User: A methionine sits between two prolines, with only a glutamate also intervening, in a loop of the copper resistance protein from Helicobacter marmotae. How does this 68-residue minibinder meet it?

Target: MCMAFSLSYGFEKVITNKDDFEITLSSPKNFTSGHNSFEVSIKKDHALIKAEGLKVSFIMPEMPGMPKMTENAQLEAKDTKFLGQVSLPHGGTWQIRISFMYQGGEQRARSSIDF

Starting binder: SEELMRRYRIYSRRAGELNAELVELINPALEENESGLTDDEVLERVRKKFVAANRAFFDEYMAILAAL

Computed backbone of the complex, before any changes:
Amino acid sequence: MCMAFSLSYGFEKVITNKDDFEITLSSPKNFTSGHNSFEVSIKKDHALIKAEGLKVSFIMPEMPGMPKMTENAQLEAKDTKFLGQVSLPHGGTWQIRISFMYQGGEQRARSSIDF
Amino acid sequence: SEELMRRYRIYSRRAGELNAELVELINPALEENESGLTDDEVLERVRKKFVAANRAFFDEYMAILAAL
Repeated sequence: MCMAFSLSYGFEKVITNKDDFEITLSSPKNFTSGHNSFEVSIKKDHALIKAEGLKVSFIMPEMPGMPKMTENAQLEAKDTKFLGQVSLPHGGTWQIRISFMYQGGEQRARSSIDF
Repeated sequence: SEELMRRYRIYSRRAGELNAELVELINPALEENESGLTDDEVLERVRKKFVAANRAFFDEYMAILAAL
């Protein structure tokens, strides 16, 4: 069974915010236009944590001739991870904004994805 | 018009490249914000400077779009 093909690799992004939370976004497939699924996990002090109120938004900023776009992911908590789904109308470079609550405090992280 | 569509395709491709450049400027600006501005205020400041730095391109792009 030759199942270790590199051609089926997706992506993994590890983002560390200013409070040293480590947010990992991953998917078994590269993003495309249309429907995309991904997973989010969050670590603090190298341990997986449960976050509350996780939000993930994909944003294309406004420029002349190019309207601002915002696509909010649908998220489902599953143990200490989140399963996310988002529909993106086209490829390009999207800003990713992440927020969550941990122990009563709001945390934020930012990244981007290009496809 | 073939010429208009040719120019539209060239300018649309460049507009996509500029979008990528703008996104790459926004994240560091939000992280380095020492001015007390909100995230939206920082984004708008960065966006305005970026559009102004590329005004000649955007003026022509808008003219192309208006002619379609």

Expert: That is target M63, in a greasy loop running from P61 to M66. Neighbouring strands present polar T93 and Q95 and positively charged R97, R108 and R110. The binder lays two helices across this surface. All structures and effects here come from a computational model, plausible but never checked by measurement. Each mutant is built on and compared with the incumbent, the best design so far.

User: Binder N27, on the first helix, hydrogen-bonds to target Q95 and the backbone of S111. What does N27Y do?

Expert: It is predicted to diminish binding sharply. Tyrosine rests against target Q95 and R110 but makes neither hydrogen bond. This polar spot probably suits a small amide better than a bulky ring.

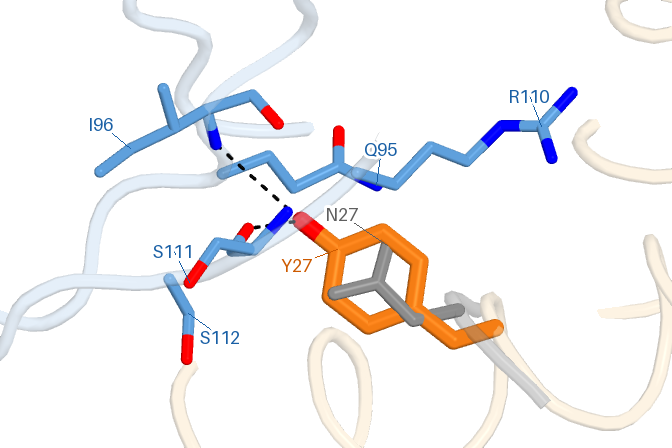
N27Y near target Q95, R110 and S111, with the old side chain gray, the new one orange and target residues blue. Throughout, dashed lines are the polar contacts of just the one model drawn; a bond that most other predictions lack is treated as absent in the text.

User: What about A15Y+D39E? Binder A15, on the first helix, grazes target M63 and M66, while D39, on the second, forms salt bridges with R108 and R110.

Expert: The pair is predicted to boost binding and becomes the incumbent. Y15 lies against target M63, P64 and M66 and hydrogen-bonds to the backbone of P64 and M66. E39 keeps its salt bridges and also reaches R97, while binder D40 picks up target K68. Some second-helix contacts with the loop fade. Better loop coverage and a longer acid could both help, but their shares cannot be separated.

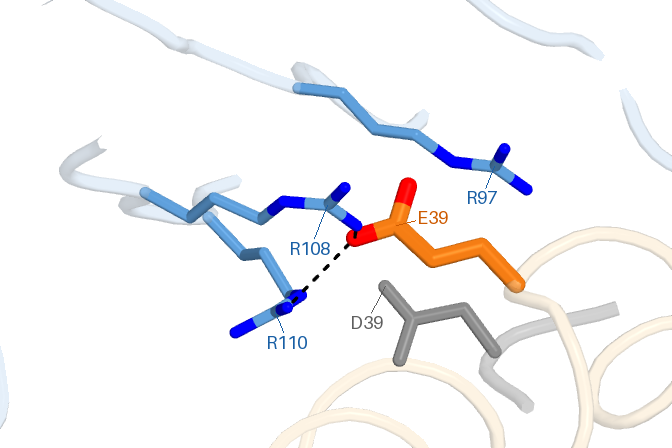
D39E beside target R97, R108 and R110.

User: Y15N+N19Q alters that tyrosine along with binder N19, which touches target T93 and hydrogen-bonds to its backbone. How does it fare?

Expert: Predicted binding is greatly diminished. N15 only skims the loop, and Q19 leaves T93 for target M60, M63 and M66. Losing the ring's packing and hydrogen bonds is a plausible cause, though this mutant isolates neither substitution.

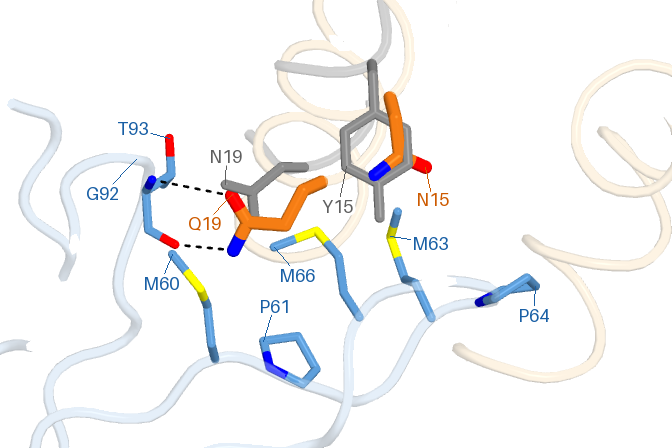
Y15N+N19Q with target M60, M63, P64, M66 and T93.

User: And N19T+L22V? Binder N19 holds target T93, and L22, a turn along the helix, sits against P61 and M63.

Expert: Together they are predicted to diminish binding steeply. Both new side chains hardly reach the target, and the hydrogen bond to T93 disappears. They seem too short, and both branch close to the backbone, which helices tend to dislike. Either could be responsible.

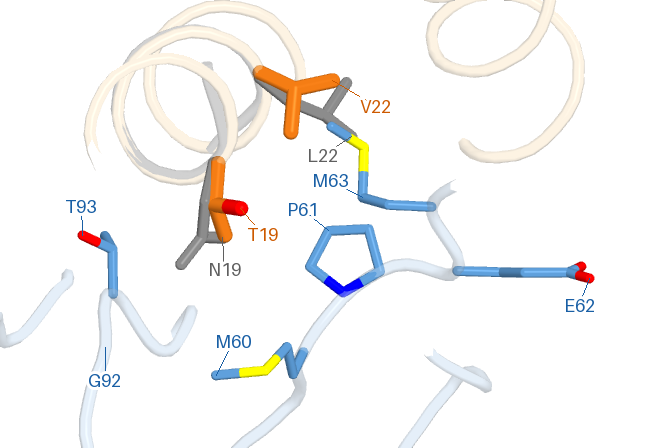
N19T+L22V facing target P61, M63 and T93.

User: Binder L43, on the second helix, only brushes target I59, Q95 and R97. What happens with L43A?

Expert: A boost in binding is predicted, so A43 joins Y15 and E39 in the incumbent. Alanine itself just grazes R97, but binder L30 now settles against that arginine. Removing a bulky, little-used side chain may give its neighbours room to fit.

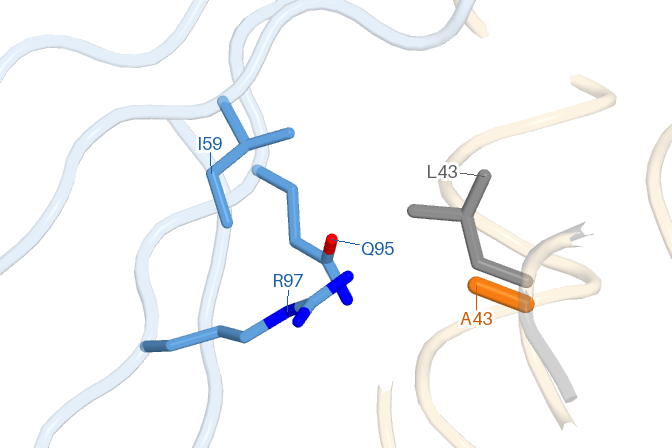
L43A near target I59, Q95 and R97.

User: How about V23H, where the binder's valine nestles against target P61, T93 and Q95?

Expert: The model predicts strongly diminished binding. Histidine keeps those neighbours, adds target W94 and hydrogen-bonds to the backbone of T93 and Q95, while binder N19 stops packing against T93. The contacts alone don't explain the drop. Burying a larger, polar ring may cost more than the new bonds repay.

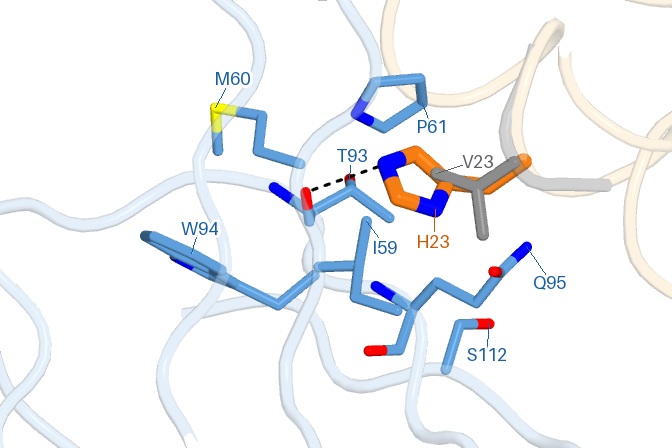
V23H among target P61, T93, W94 and Q95.

User: Binder V51, on the second helix, touches target P64. Does V51I matter?

Expert: Predicted binding is essentially unchanged, and the incumbent stays. Isoleucine reaches M63 as well as P64, so there appears to be room for an extra carbon but little reward for it.

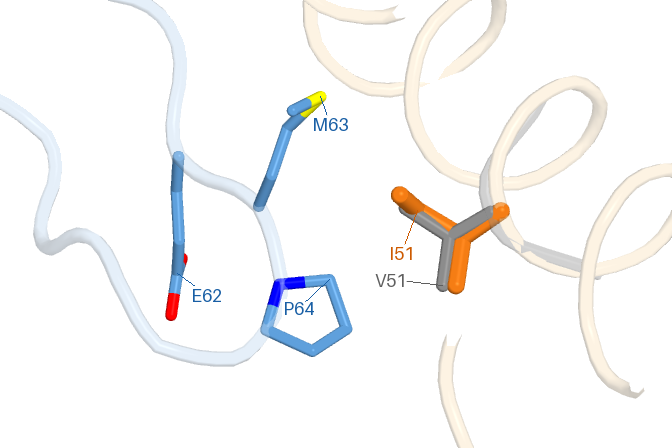
V51I beside target M63 and P64.

User: Take N19Q+L30D. Binder N19 bonds to target T93, and L30, further along the first helix, leans on R97 and R110.

Expert: This mutant is predicted to diminish binding severely. The model cannot place the binder reliably, so no new contacts can be described. An acid near arginines sounds attractive, but their long stems also offer a surface for leucine to cover. Losing that cover is one possible explanation.

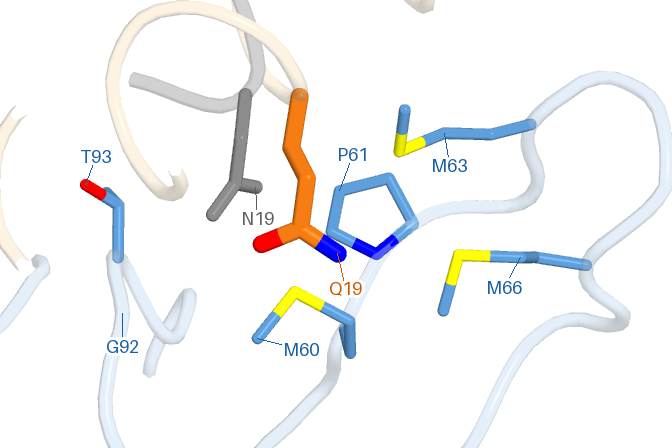
N19Q with target M60, M63, M66 and T93.

User: What if the pairing is N19Q+V51I, replacing the binder's contacts with target T93 and P64?

Expert: Binding is predicted to stay about level, and neither substitution is kept. Q19 retains the backbone hydrogen bond to T93 and touches M60 and M63, and I51 again meets M63 and P64. Binder Y15 loses its bond to M66. Since V51I alone is neutral, glutamine looks tolerable at 19, which points to Y15N and L30D as the likelier causes of the earlier losses.

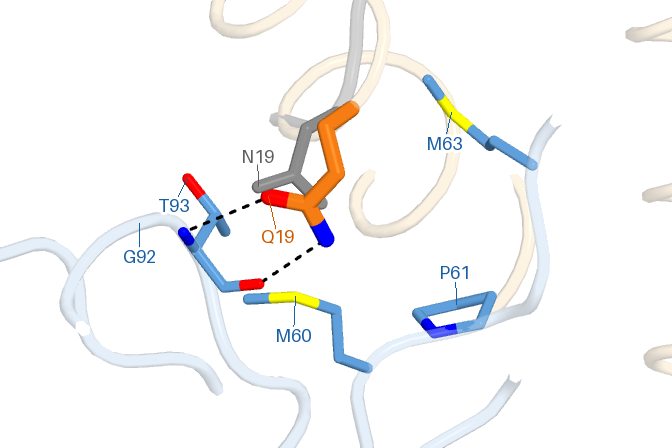
N19Q near target M60, M63 and T93.

User: What does L30H do by itself to the leucine lying on target R97 and R110?

Expert: It is predicted to diminish binding markedly. Histidine finds no lasting contact with the target. Further away, binder Y15 loses its bond to M66 and N19 its packing on T93. The leucine apparently helps seat the whole helix.

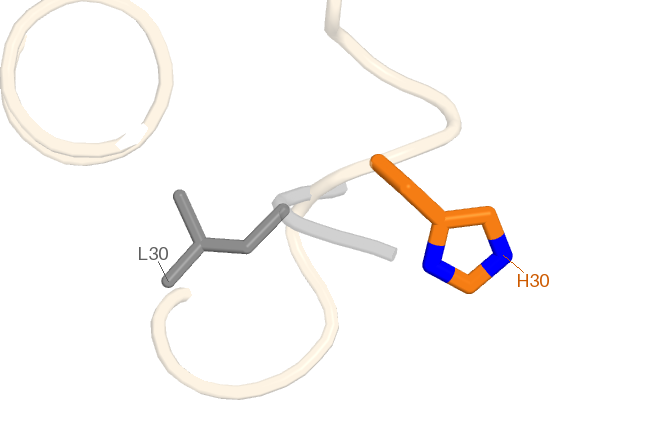
L30H, with the old binder laid onto the new pose and no target residue close enough to draw.

User: Consider Y15A+L30D. Binder Y15 covers target M63, P64 and M66, and L30 covers R97 and R110.

Expert: Here predicted binding is heavily diminished. The binder shifts position, and A15 scarcely meets the loop. D30 does form a salt bridge with R110, but the bridges from binder E31 to R110 and from D40 to K68 vanish. One new charge pair seems a poor trade for packing at both ends of the interface.

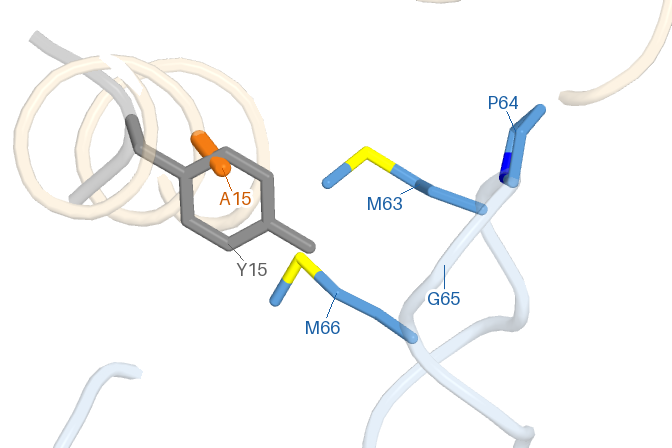
Y15A beside target M63, P64 and M66.

User: Binder K48, on the second helix, has no persistent contact with the target. What about K48R?

Expert: No real change in binding is predicted, and the incumbent stands. Arginine keeps the positive charge and likewise stays clear of the target, which probably explains the indifference.

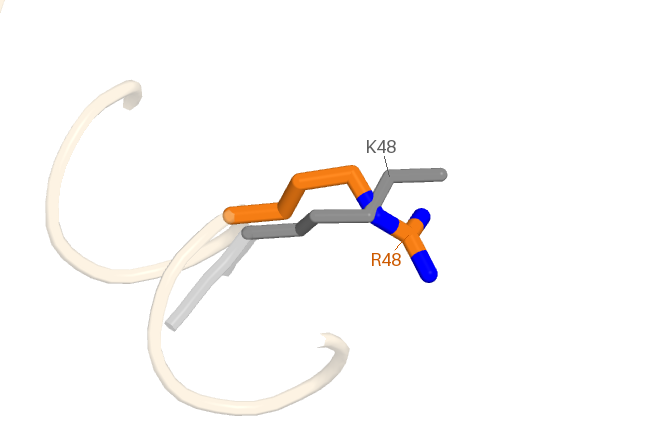
K48R, with no target residue near enough to draw.

User: L30D+E31D replaces the binder leucine on target R97 and R110 and the glutamate bridging to R110. What follows?

Expert: Binding is predicted to be much diminished, and the model finds no dependable arrangement for the complex. That fits a need for leucine at 30, although the shorter acid at 31 may contribute, as may aspartate's weak tendency to form helices.

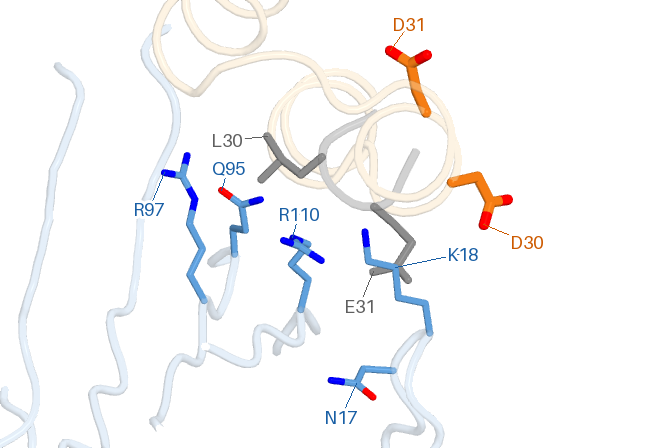
L30D+E31D laid onto the incumbent's pose, near target K18, Q95, R97 and R110.

User: How does L22Y fare, given that the binder's leucine lies against target P61 and M63?

Expert: The prediction is a large reduction, with binding diminished even though tyrosine touches the same residues. Binder I26 comes away from P61, and L30 and E39 stop packing on R97. The ring may wedge the surfaces apart.

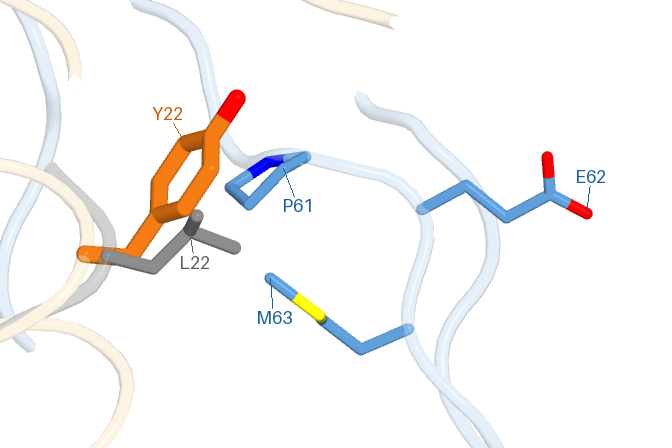
L22Y against target P61, E62 and M63.

User: What about E39L+A43E? Binder E39 bridges to target R97, R108 and R110, and A43 just grazes R97.

Expert: This is predicted to diminish binding, though less drastically than the other losses so far. E43 forms salt bridges with target K68 and R97, but L39 barely reaches the arginines, and binder D40 loses its bridge to R97. The acid seems better placed at 39, although renewed bulk at 43 could also hurt.

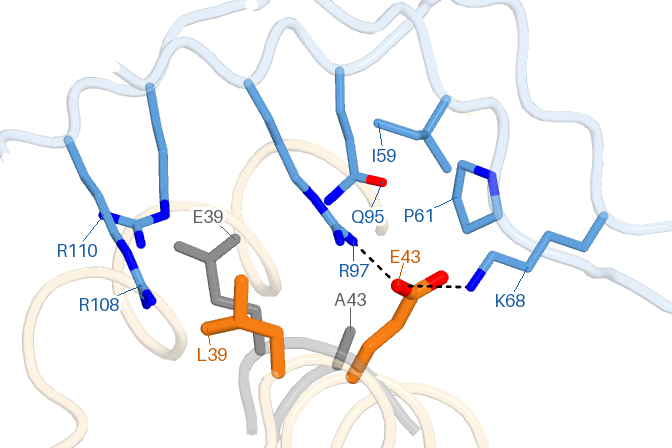
E39L+A43E with target K68, R97, R108 and R110.

User: And L22F+L30F? Binder L22 rests on target P61 and M63, and L30 on R97 and R110.

Expert: The pair is predicted to diminish binding substantially. F22 keeps its neighbours, but F30 touches only R110, and binder E31 loses its salt bridge there. Binder E44 also comes close to the like-charged target E62. Neither substitution is isolated, but the result suggests that shape matters here as well as greasiness.

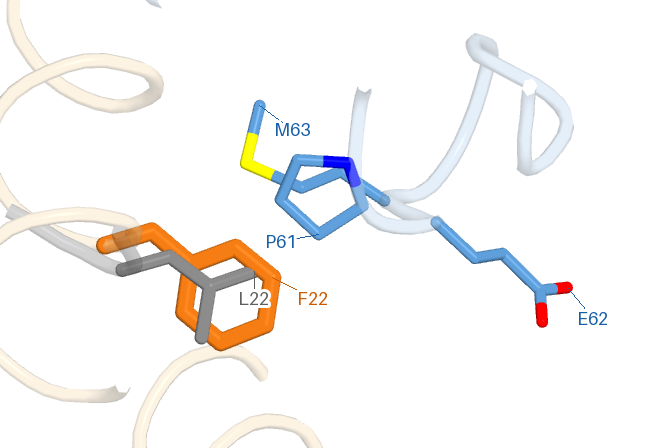
L22F beside target P61, E62 and M63.

User: Binder F58, on the second helix, contacts target M63 and P64. What does F58Y do?

Expert: Predicted binding holds roughly steady, so phenylalanine stays. Tyrosine keeps P64, lets go of M63 and makes no new hydrogen bond. Its hydroxyl seems tolerated but unused.

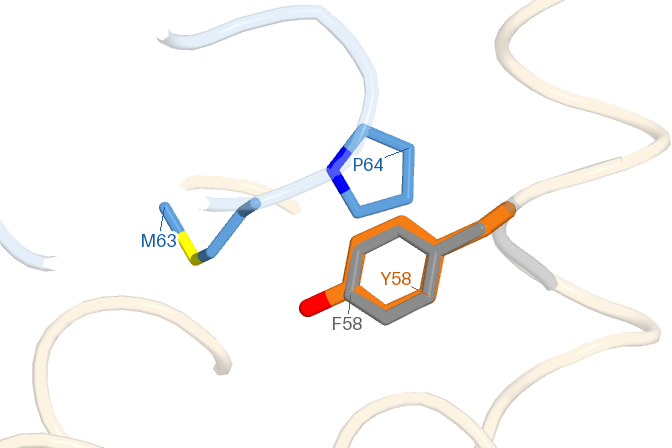
F58Y near target M63 and P64.

User: Which design comes out best overall?

Expert: The one carrying A15Y+D39E+L43A, which is predicted to boost binding greatly over the start and has a confidently modelled interface.

Final binder: SEELMRRYRIYSRRYGELNAELVELINPALEENESGLTEDEVAERVRKKFVAANRAFFDEYMAILAAL

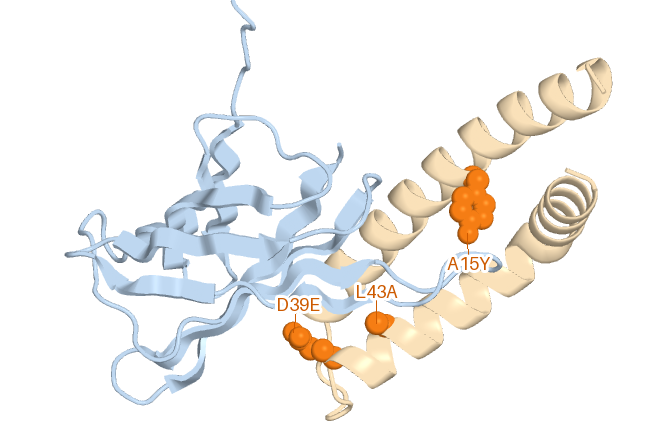
The whole final complex, with the target pale blue, the binder pale orange and side chains that differ from the start as orange spheres.

User: So what does this target want from a binder?

Expert: Over the target's methionine-rich loop, the predictions favor close packing. Tyrosine at binder position 15 covers the loop and bonds to its backbone, though its gain is seen only alongside D39E. Leucine at 22 and compact valine at 23 fit around target P61, supported by L18 and I26. Position 51 accepts valine or isoleucine, and 58 phenylalanine or tyrosine.

Along the strands, the predictions favor amides: asparagine, or apparently glutamine, at 19 for the backbone of target T93, and asparagine at 27 for Q95 and S111. At the positively charged patch they favor leucine at 30 on R97 and R110, acids at 31, 39 and 40, and a small alanine at 43.

They argue against rings at 22, 23, 27 and 30, against shrinking 15 or shortening 19 and 22 together, and against moving the acid from 39 to 43. Aspartate at 30 is also best avoided, since every mutant carrying it is predicted to diminish binding sharply despite the arginines nearby.